A nanobody against ferrous iron transport protein A

A glutamate projects from a strand of ferrous iron transport protein A from Ignavibacteria, placing a negative charge beside a patch of leucine and valine side chains. This surface is the site for a 120-residue nanobody (VHH). All structures and outcomes below are predictions from a structural model, plausible but untested by experiment.

Target sequence: MTKKNVKHKLKSETLDTVKKGMKVIIATLPDGIEKAQLIRLGITKGSVVLCLERLPGGTIVLKRNRQEIAIGYPLAKKIKFSPDDNA

Starting nanobody: EVQLLESGGGEVQPGGSLRLSCAASGFTFSDYMMSWYRQAPGKQREWVSVILTNGQTLYAESVKGRFTISRDNAKNTLYLQMSSLRAEDTAVYYCAKTDVTGGYYPTDYWGQGTLVTVKP

Modelled complex:
């Protein structure tokens, strides 16, 4: 995955910008109840996920291991990732 | 090889109902999320609905409340129950399988489509 129009340094983006086919590493989760919900779904800092589909309205379907996880736009905006350059 | 065969399309009046089927073969059906897309004349193909392997369903806003996606894993068949049909639902409907070949890029496999025409 290429960088978003910035210098050659890695950039941190939120999951609402992830596109189909991107494999990314979860970097930052929101605090509180949303963090607990994500952890229950198996999403933690360092998780490697693949975007299976970016749906209209901003919902992202991710693959982690053998599970699909749908994340709506409001929550996706609060989760930061980095590209998985070592895939 | 992966095969997806849609059926059940036809002509209906506004407000009518149709049930589309997609017969799947060549893969372990229950292991994959399955989707419906549609393409109206002169327009780009658009997503309609998806059913995940855990049974969760999602819909495009334009069809929510009117369409129901379902699957029968024992019959390797995907369904789309359409009700309260409108003229803007006129399109060729495709079922799709998303495959993660090589672990990097999801690849869609498509059926040949089935035509739904909503007439005045």
């Amino acid at each position: 995955m290429t960088k978003k129009n910035v210098k050659h340094k890695l950039k941190s983006e939120t999951l609402d910008t992830v596109k189909k086919g991107m494999k990314v590493i979860i970097a930052t989760l929101p605090d509180g109840i949303e963090k607990a919900q994500l952890i229950r779904l198996g999403i933690t800092k360092g998780s490697v996920v693949l975007c299976l589909e970016r749906l209209p309205g901003g919902t992202i379907v991710l693959k982690r291991n053998r599970q699909e996880i749908a994340i709506g736009y409001p929550l996706a905006k609060k989760i930061k990732f980095s590209p998985d350059d070592n895939a | 090889e992966v095969q997806l065969l849609e059926s059940g399309g036809g002509e209906v009046q506004p407000g009518g109902s149709l049930r589309l089927s997609c017969a799947a073969s060549g893969f372990t059906f229950s292991d994959y999320m399955m989707s419906w897309y549609r393409q109206a004349p002169g327009k780009q193909r658009e997503w309609v609905s998806v059913i995940l392997t855990n049974g969760q369903t999602l819909y495009a806003e334009s069809v929510k409340g009117r369409f129901t996606i379902s699957r029968d894993n024992a019959k390797n068949t995907l369904y789309l129950q359409m009700s309260s049909l409108r003229a803007e639902d006129t399109a060729v409907y495709y079922c799709a399988k998303t495959d993660v070949t090589g672990g990097y890029y999801p690849t869609d496999y498509w059926g040949q489509g089935t035509l739904v025409t909503v007439k005045p």

Numbering is sequential along each chain, not by an antibody scheme. In the starting model, the glutamate, target E68, lies against binder M33 in CDR1 and binder L52 and T53 in CDR2. Framework W47 rests on target L55 and P56. In CDR3, V100, Y105 and P106 together cover target K20, G21, L50 and L52, while binder D108 forms a salt bridge with that lysine. Every edit is in the binder, and each mutant is made from and compared with the current lead, initially the starting design.

1. Y104L replaces a CDR3 tyrosine that only grazes target G21 and L50. The edit is expected to reduce affinity. The mutant cannot be placed reliably on the target, and the tyrosine's sparse contacts do not explain the loss.

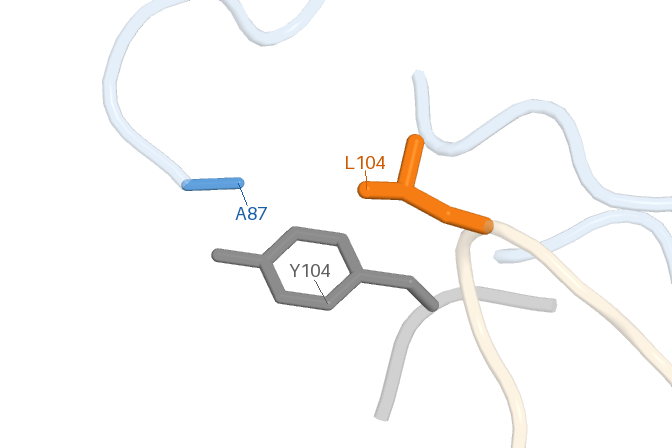
Y104L overlaid on the earlier pose near target A87, with the old side chain gray, the new one orange and target residues blue. Dashes in these pictures mark polar contacts in a single prediction; some don't hold up in repeat predictions, and the text doesn't count them.

2. Q56D puts an acid in place of a CDR2 glutamine that brushes target A70. The modelled interaction gets weaker. No dependable pose emerges, but a negative charge may be unwelcome on the loop that faces target E68.

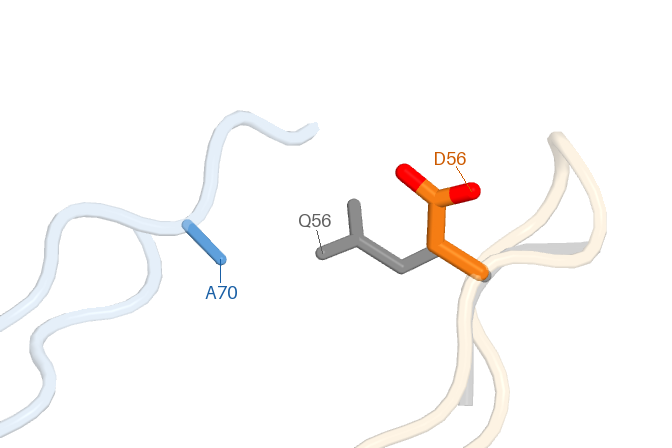
Q56D beside target A70.

3. M33E/G103A/D108N changes the methionine lying on target L52 and E68, a CDR3 glycine that skims target K23, and the aspartate paired with target K20 but also near the like charge of target E53. The combination is predicted to weaken binding. Its geometry is uncertain. Placing an acid beside target E68 and giving up the salt bridge are both plausible costs.

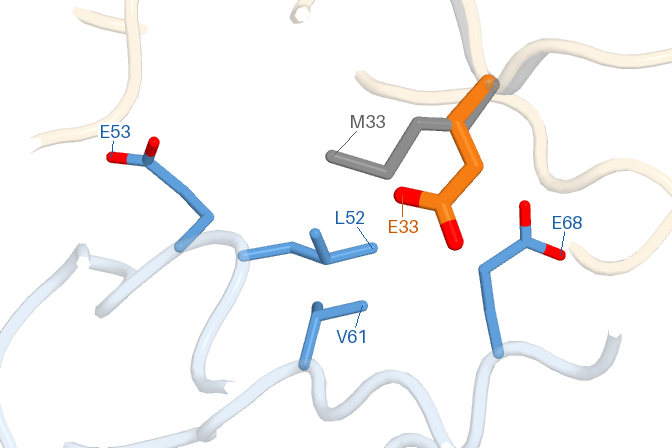
M33E overlaid on the earlier pose among target L52, E53, V61 and E68.

4. T53I replaces the threonine that sits against target E68 and hydrogen bonds to it through both side chain and backbone. This is expected to hurt. The new contacts are unresolved, although isoleucine lacks a hydroxyl and probably leaves the glutamate short of a polar partner.

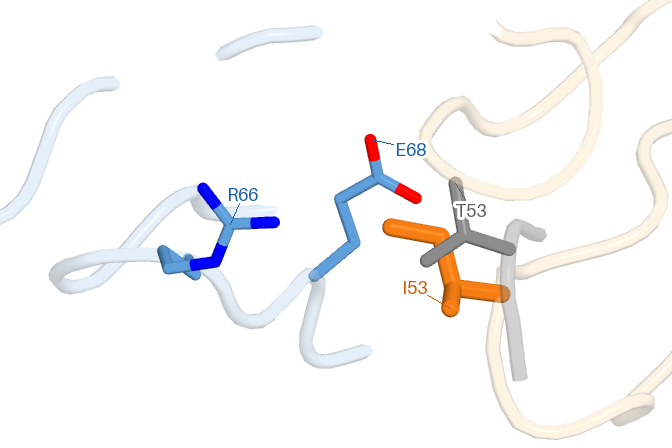
T53I next to target R66 and E68.

5. L58V/P106E alters a CDR2 leucine in light contact with target L55, T59, V61 and A70, and the proline resting on target K20, G21 and L52. Affinity is expected to fall, and the model finds no convincing arrangement. Shortening the leucine and exchanging a rigid ring for a flexible acid could each cost nonpolar contact.

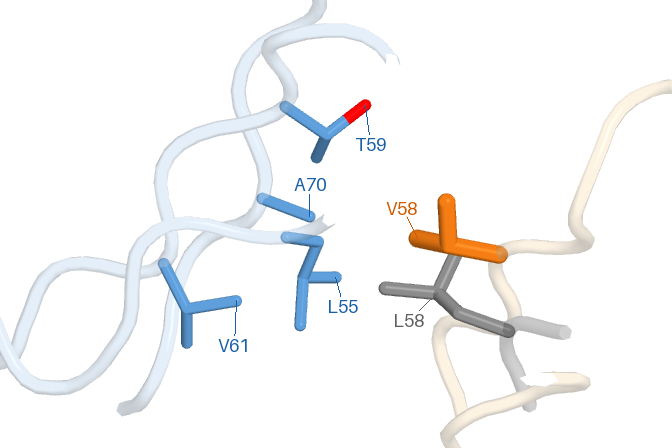
L58V with target L55, T59, V61 and A70.

6. D31G/L52R/Y104W changes a CDR1 aspartate with no persistent target contact, the leucine against target E68, and the tyrosine at the fringe of target G21 and L50. Together the edits are predicted to weaken binding. Arginine could in principle pair with the glutamate, but no trustworthy pose shows this, and the loss cannot be assigned to one edit.

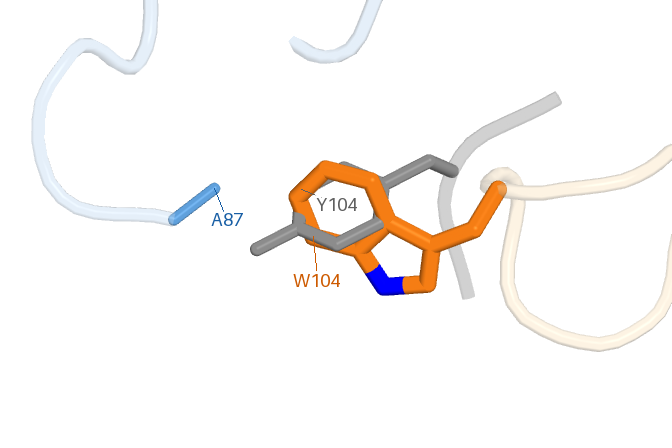
Y104W overlaid on the earlier pose near target A87.

7. D31S changes that same non-contacting aspartate alone. Predicted binding is essentially unchanged, so the starting design remains the current lead. The serine also has no lasting partner, which may explain the tolerance. A hydrogen bond appears between framework Y37 and target E53 without evident benefit.

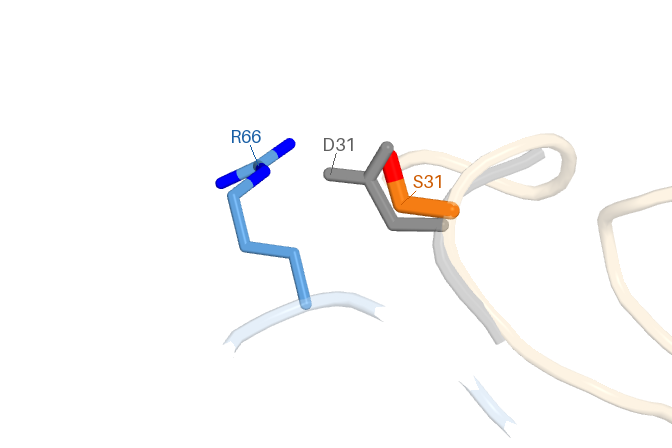
D31S near target R66.

8. T53N/Y104W replaces the threonine bonded to target E68 and the tyrosine that grazes target G21 and L50. The modelled interaction gets much stronger, and this mutant becomes the current lead. Binder N53 hydrogen bonds to the backbone of target R66 and E68, while its own backbone still bonds to the glutamate. Binder D31 gains a salt bridge with target R66 and a backbone hydrogen bond to target K63, and binder M33 reaches target E53. In CDR3, W104 has no stable contact, Y105 leaves target G21, and P106 retains only target K20. The asparagine's amide, well suited to pairing with exposed backbone, is a plausible explanation, but neither edit is tested alone.

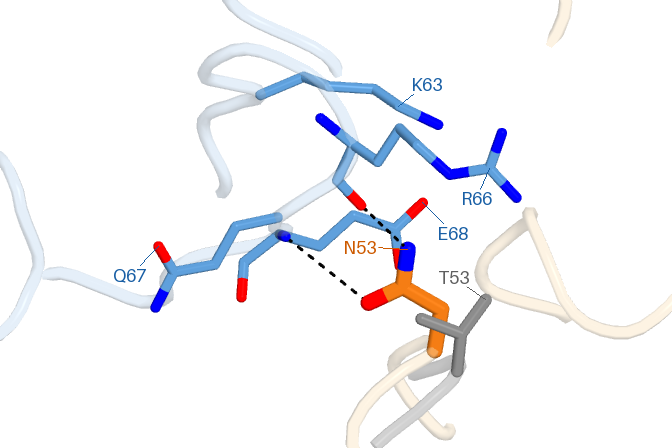
T53N with target K63, R66, Q67 and E68.

9. W104R/Y105G/P106F rewrites two CDR3 aromatics that now lack steady contacts, plus the proline on target K20. The set is expected to enhance affinity and is carried forward as the current lead. Binder F106 lies against target K20, and binder T98 now touches and hydrogen bonds to the same lysine. Binder R104 and G105 only skim the target. The salt bridge from binder D31 is lost, and binder M33 and D108 are no longer close to target E53. Better enclosure of the lysine and less charge repulsion may account for the gain, which belongs to the edits jointly.

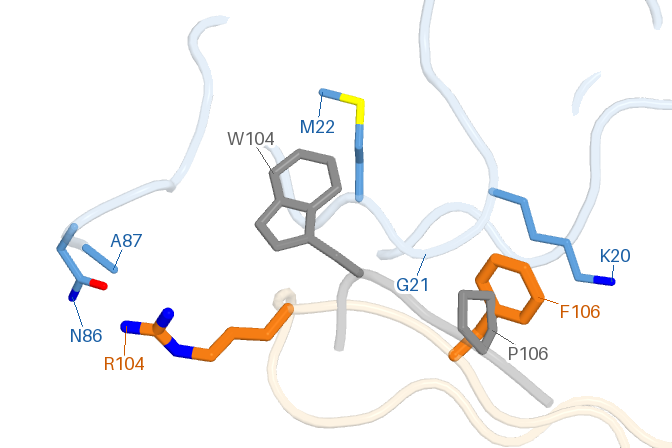
W104R and P106F with target K20, G21, M22, N86 and A87.

10. M33V/F106Y changes the phenylalanine on target K20 and the methionine that now spans target L52, V61 and E68, with a backbone hydrogen bond to the glutamate. Binding is predicted to weaken sharply. Binder Y106 keeps the lysine contact, whereas binder V33 reaches only target E68 and loses the hydrogen bond. Binder V100 also leaves target G21. Valine is probably too short for the patch, though the tyrosine may contribute.

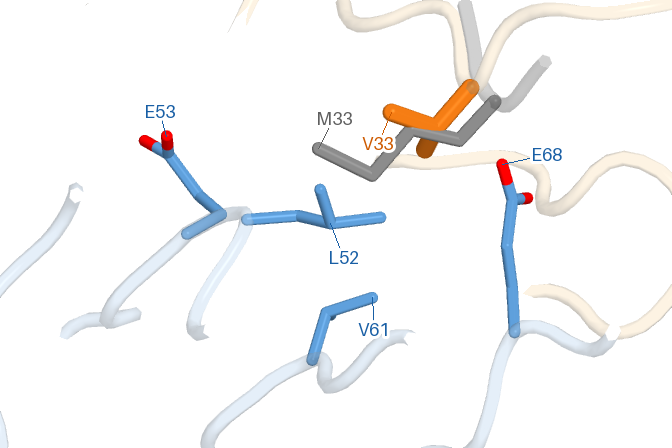
M33V facing target L52, E53, V61 and E68.

11. M33L/T98F replaces the same methionine and the threonine hydrogen bonded to target K20. The pair is expected to hurt badly. No reliable binding mode is found. Leucine changes the shape offered to the patch, while phenylalanine cannot keep the threonine's bond and may crowd the lysine.

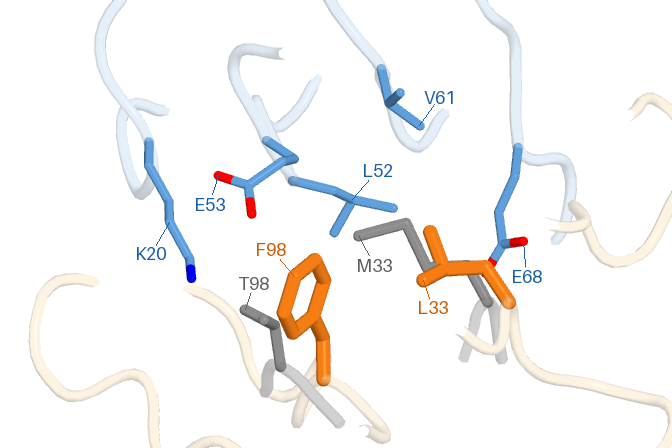
M33L and T98F with target K20, L52, E53, V61 and E68.

12. L52A/V100M/F106D alters three hydrophobic contacts: leucine on target V61 and E68, valine on target G21, L50 and L52, and phenylalanine on target K20. A large reduction in affinity is expected. The model cannot settle on a placement, perhaps because nonpolar contact is disturbed in CDR2 and CDR3 at once.

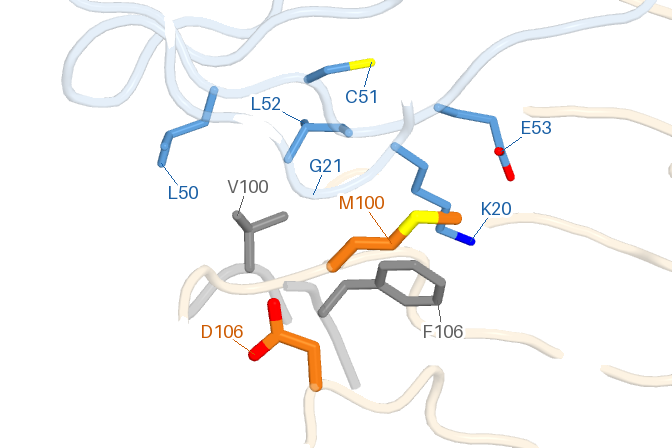
V100M and F106D overlaid on the earlier pose near target K20, G21, L50 and L52.

13. F29V shrinks a CDR1 phenylalanine that has no sustained contact with the target. The modelled interaction gets far weaker. Valine makes no such contact either, yet binder M33 loses target L52 and E68, binder T98 loses its bond to target K20, and binder L52 picks up target I69 and A70. The ring likely supports CDR1 from within, keeping the methionine in position.

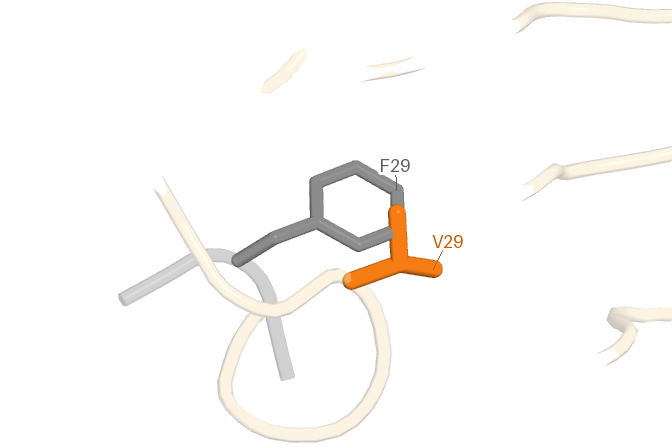
F29V, with no target residue close enough to be drawn.

14. M33R/N53H/F106I replaces the methionine on the hydrophobic patch, the asparagine bonded to target R66 and E68, and the phenylalanine on target K20. This mutant is predicted to weaken binding greatly, and its contacts cannot be read with confidence. A charge on the patch, or a ring in place of the amide, could disrupt the fit, but the effects are not separable.

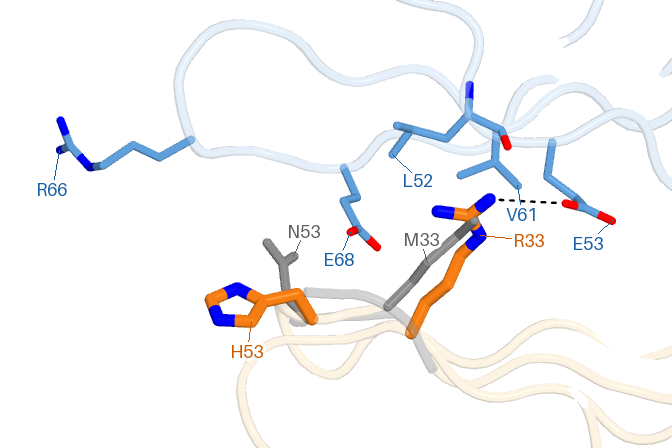
M33R and N53H with target L52, E53, V61, R66 and E68.

15. M33F puts an aromatic ring where methionine lies across target L52, V61 and E68. The edit is expected to reduce affinity steeply. No well-defined complex results. Hydrophobicity alone seems insufficient, and a rigid ring may not fit where a slender chain does.

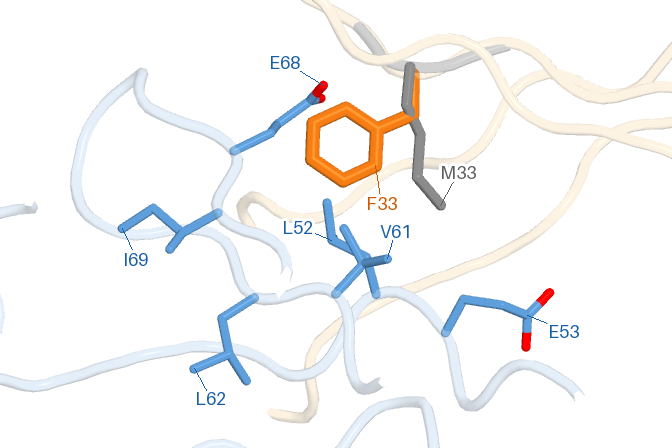
M33F overlaid on the earlier pose near target L52, V61, E68 and I69.

16. M33L, now alone, exchanges the methionine on those same target residues for a branched side chain of similar size. It is expected to hurt substantially. The leucine keeps target L52 and E68 and the backbone hydrogen bond, but touches target E53 instead of V61. Binder T98 replaces binder Y37 in bonding to target E53, and binder V100 loses target G21. Methionine's unbranched reach appears to matter.

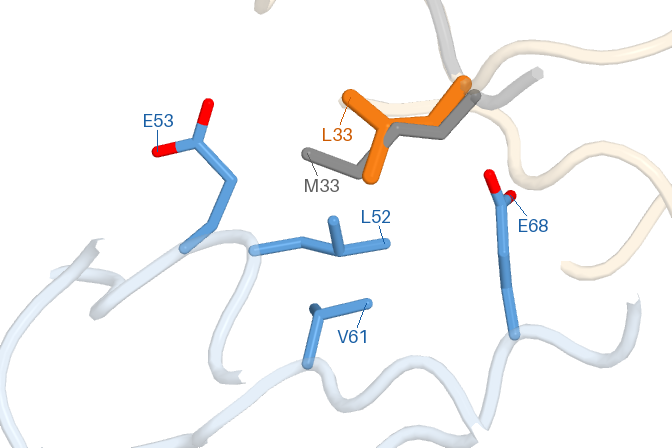
M33L among target L52, E53, V61 and E68.

17. D108W removes the CDR3 aspartate that forms a salt bridge with target K20. Predicted binding weakens greatly. Tryptophan lies against the lysine but cannot balance its charge, which is the likely cost. Binder M33 also loses target V61, and a restored bridge from binder D31 to target R66 does not compensate.

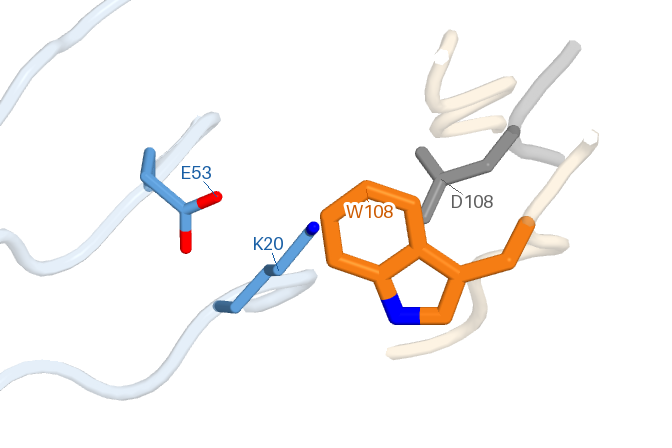
D108W beside target K20 and E53.

18. T98V substitutes a methyl for the hydroxyl of the threonine that touches and hydrogen bonds to target K20. The modelled interaction gets weaker. Valine keeps the contact without the bond, and binder V100 slips off target G21. Since the two side chains are nearly the same shape, polarity probably makes the difference.

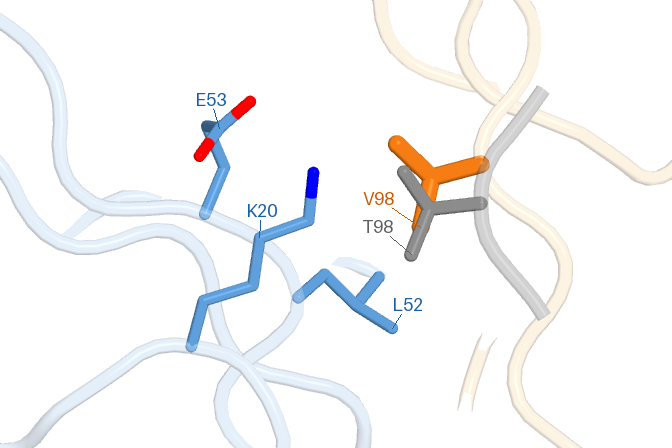
T98V with target K20, L52 and E53.

19. R104G removes a CDR3 side chain that only brushes target G21 and A87. The edit is predicted to strengthen binding, and the mutant becomes the current lead. Binder G104 forms a backbone-to-backbone hydrogen bond with target G21, and binder G102 gains such bonds with target G21 and K23. Glycine's small size and conformational freedom probably let the loop settle against the target's main chain.

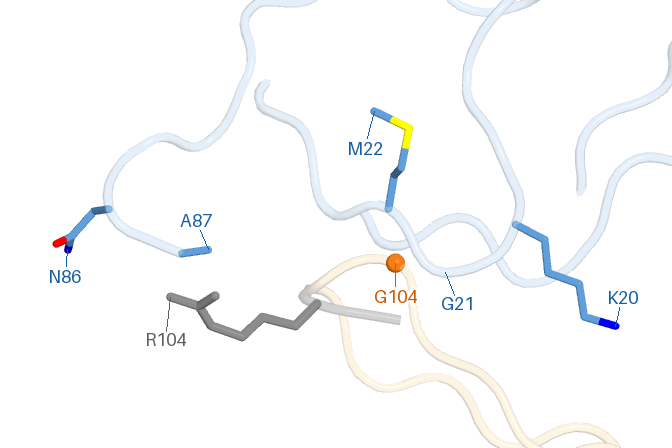
R104G with target K20, G21, M22, N86 and A87.

The best design is mutant 19, which carries T53N/Y104G/Y105G/P106F relative to the start. It is predicted to bind far more strongly than the starting nanobody, although confidence in its modelled interface is only moderate.

Final nanobody: EVQLLESGGGEVQPGGSLRLSCAASGFTFSDYMMSWYRQAPGKQREWVSVILNNGQTLYAESVKGRFTISRDNAKNTLYLQMSSLRAEDTAVYYCAKTDVTGGGGFTDYWGQGTLVTVKP

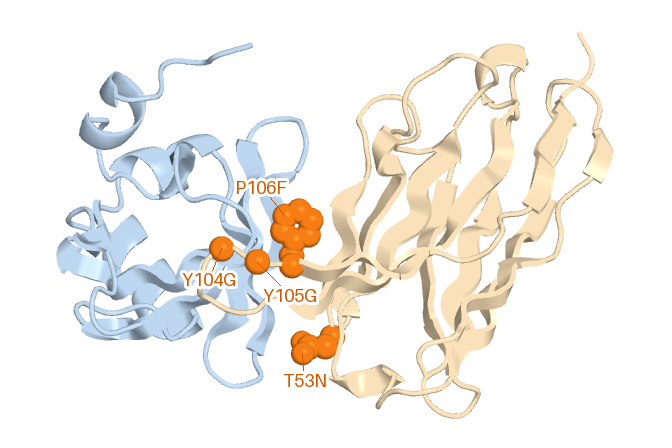
The whole final complex, with the target pale blue, the binder pale orange and side chains that differ from the start as orange spheres.

Around target E68, the predictions favor a flexible, unbranched methionine at binder position 33 that also spans target L52 and V61, apparently supported by binder F29. They favor keeping leucine at binder position 52, with a small polar residue at 53, where the best design's asparagine bonds to the backbone of target R66. Binder W47, L58 and V100 cover the neighboring nonpolar surface, and binder Y37 hydrogen bonds to target E53.

At target K20, the favored arrangement is an acid at binder position 108 and threonine at 98, accompanied by phenylalanine at 106, whose own contribution is not isolated. A glycine-rich stretch at binder positions 102 to 104 pairs with the backbone of target G21 and K23. The predictions argue against branched, aromatic or charged residues at binder position 33, nonpolar replacements at 53, 98 or 108, an acid at 56, leucine at 104, and shrinking binder F29 merely because it lies away from the target.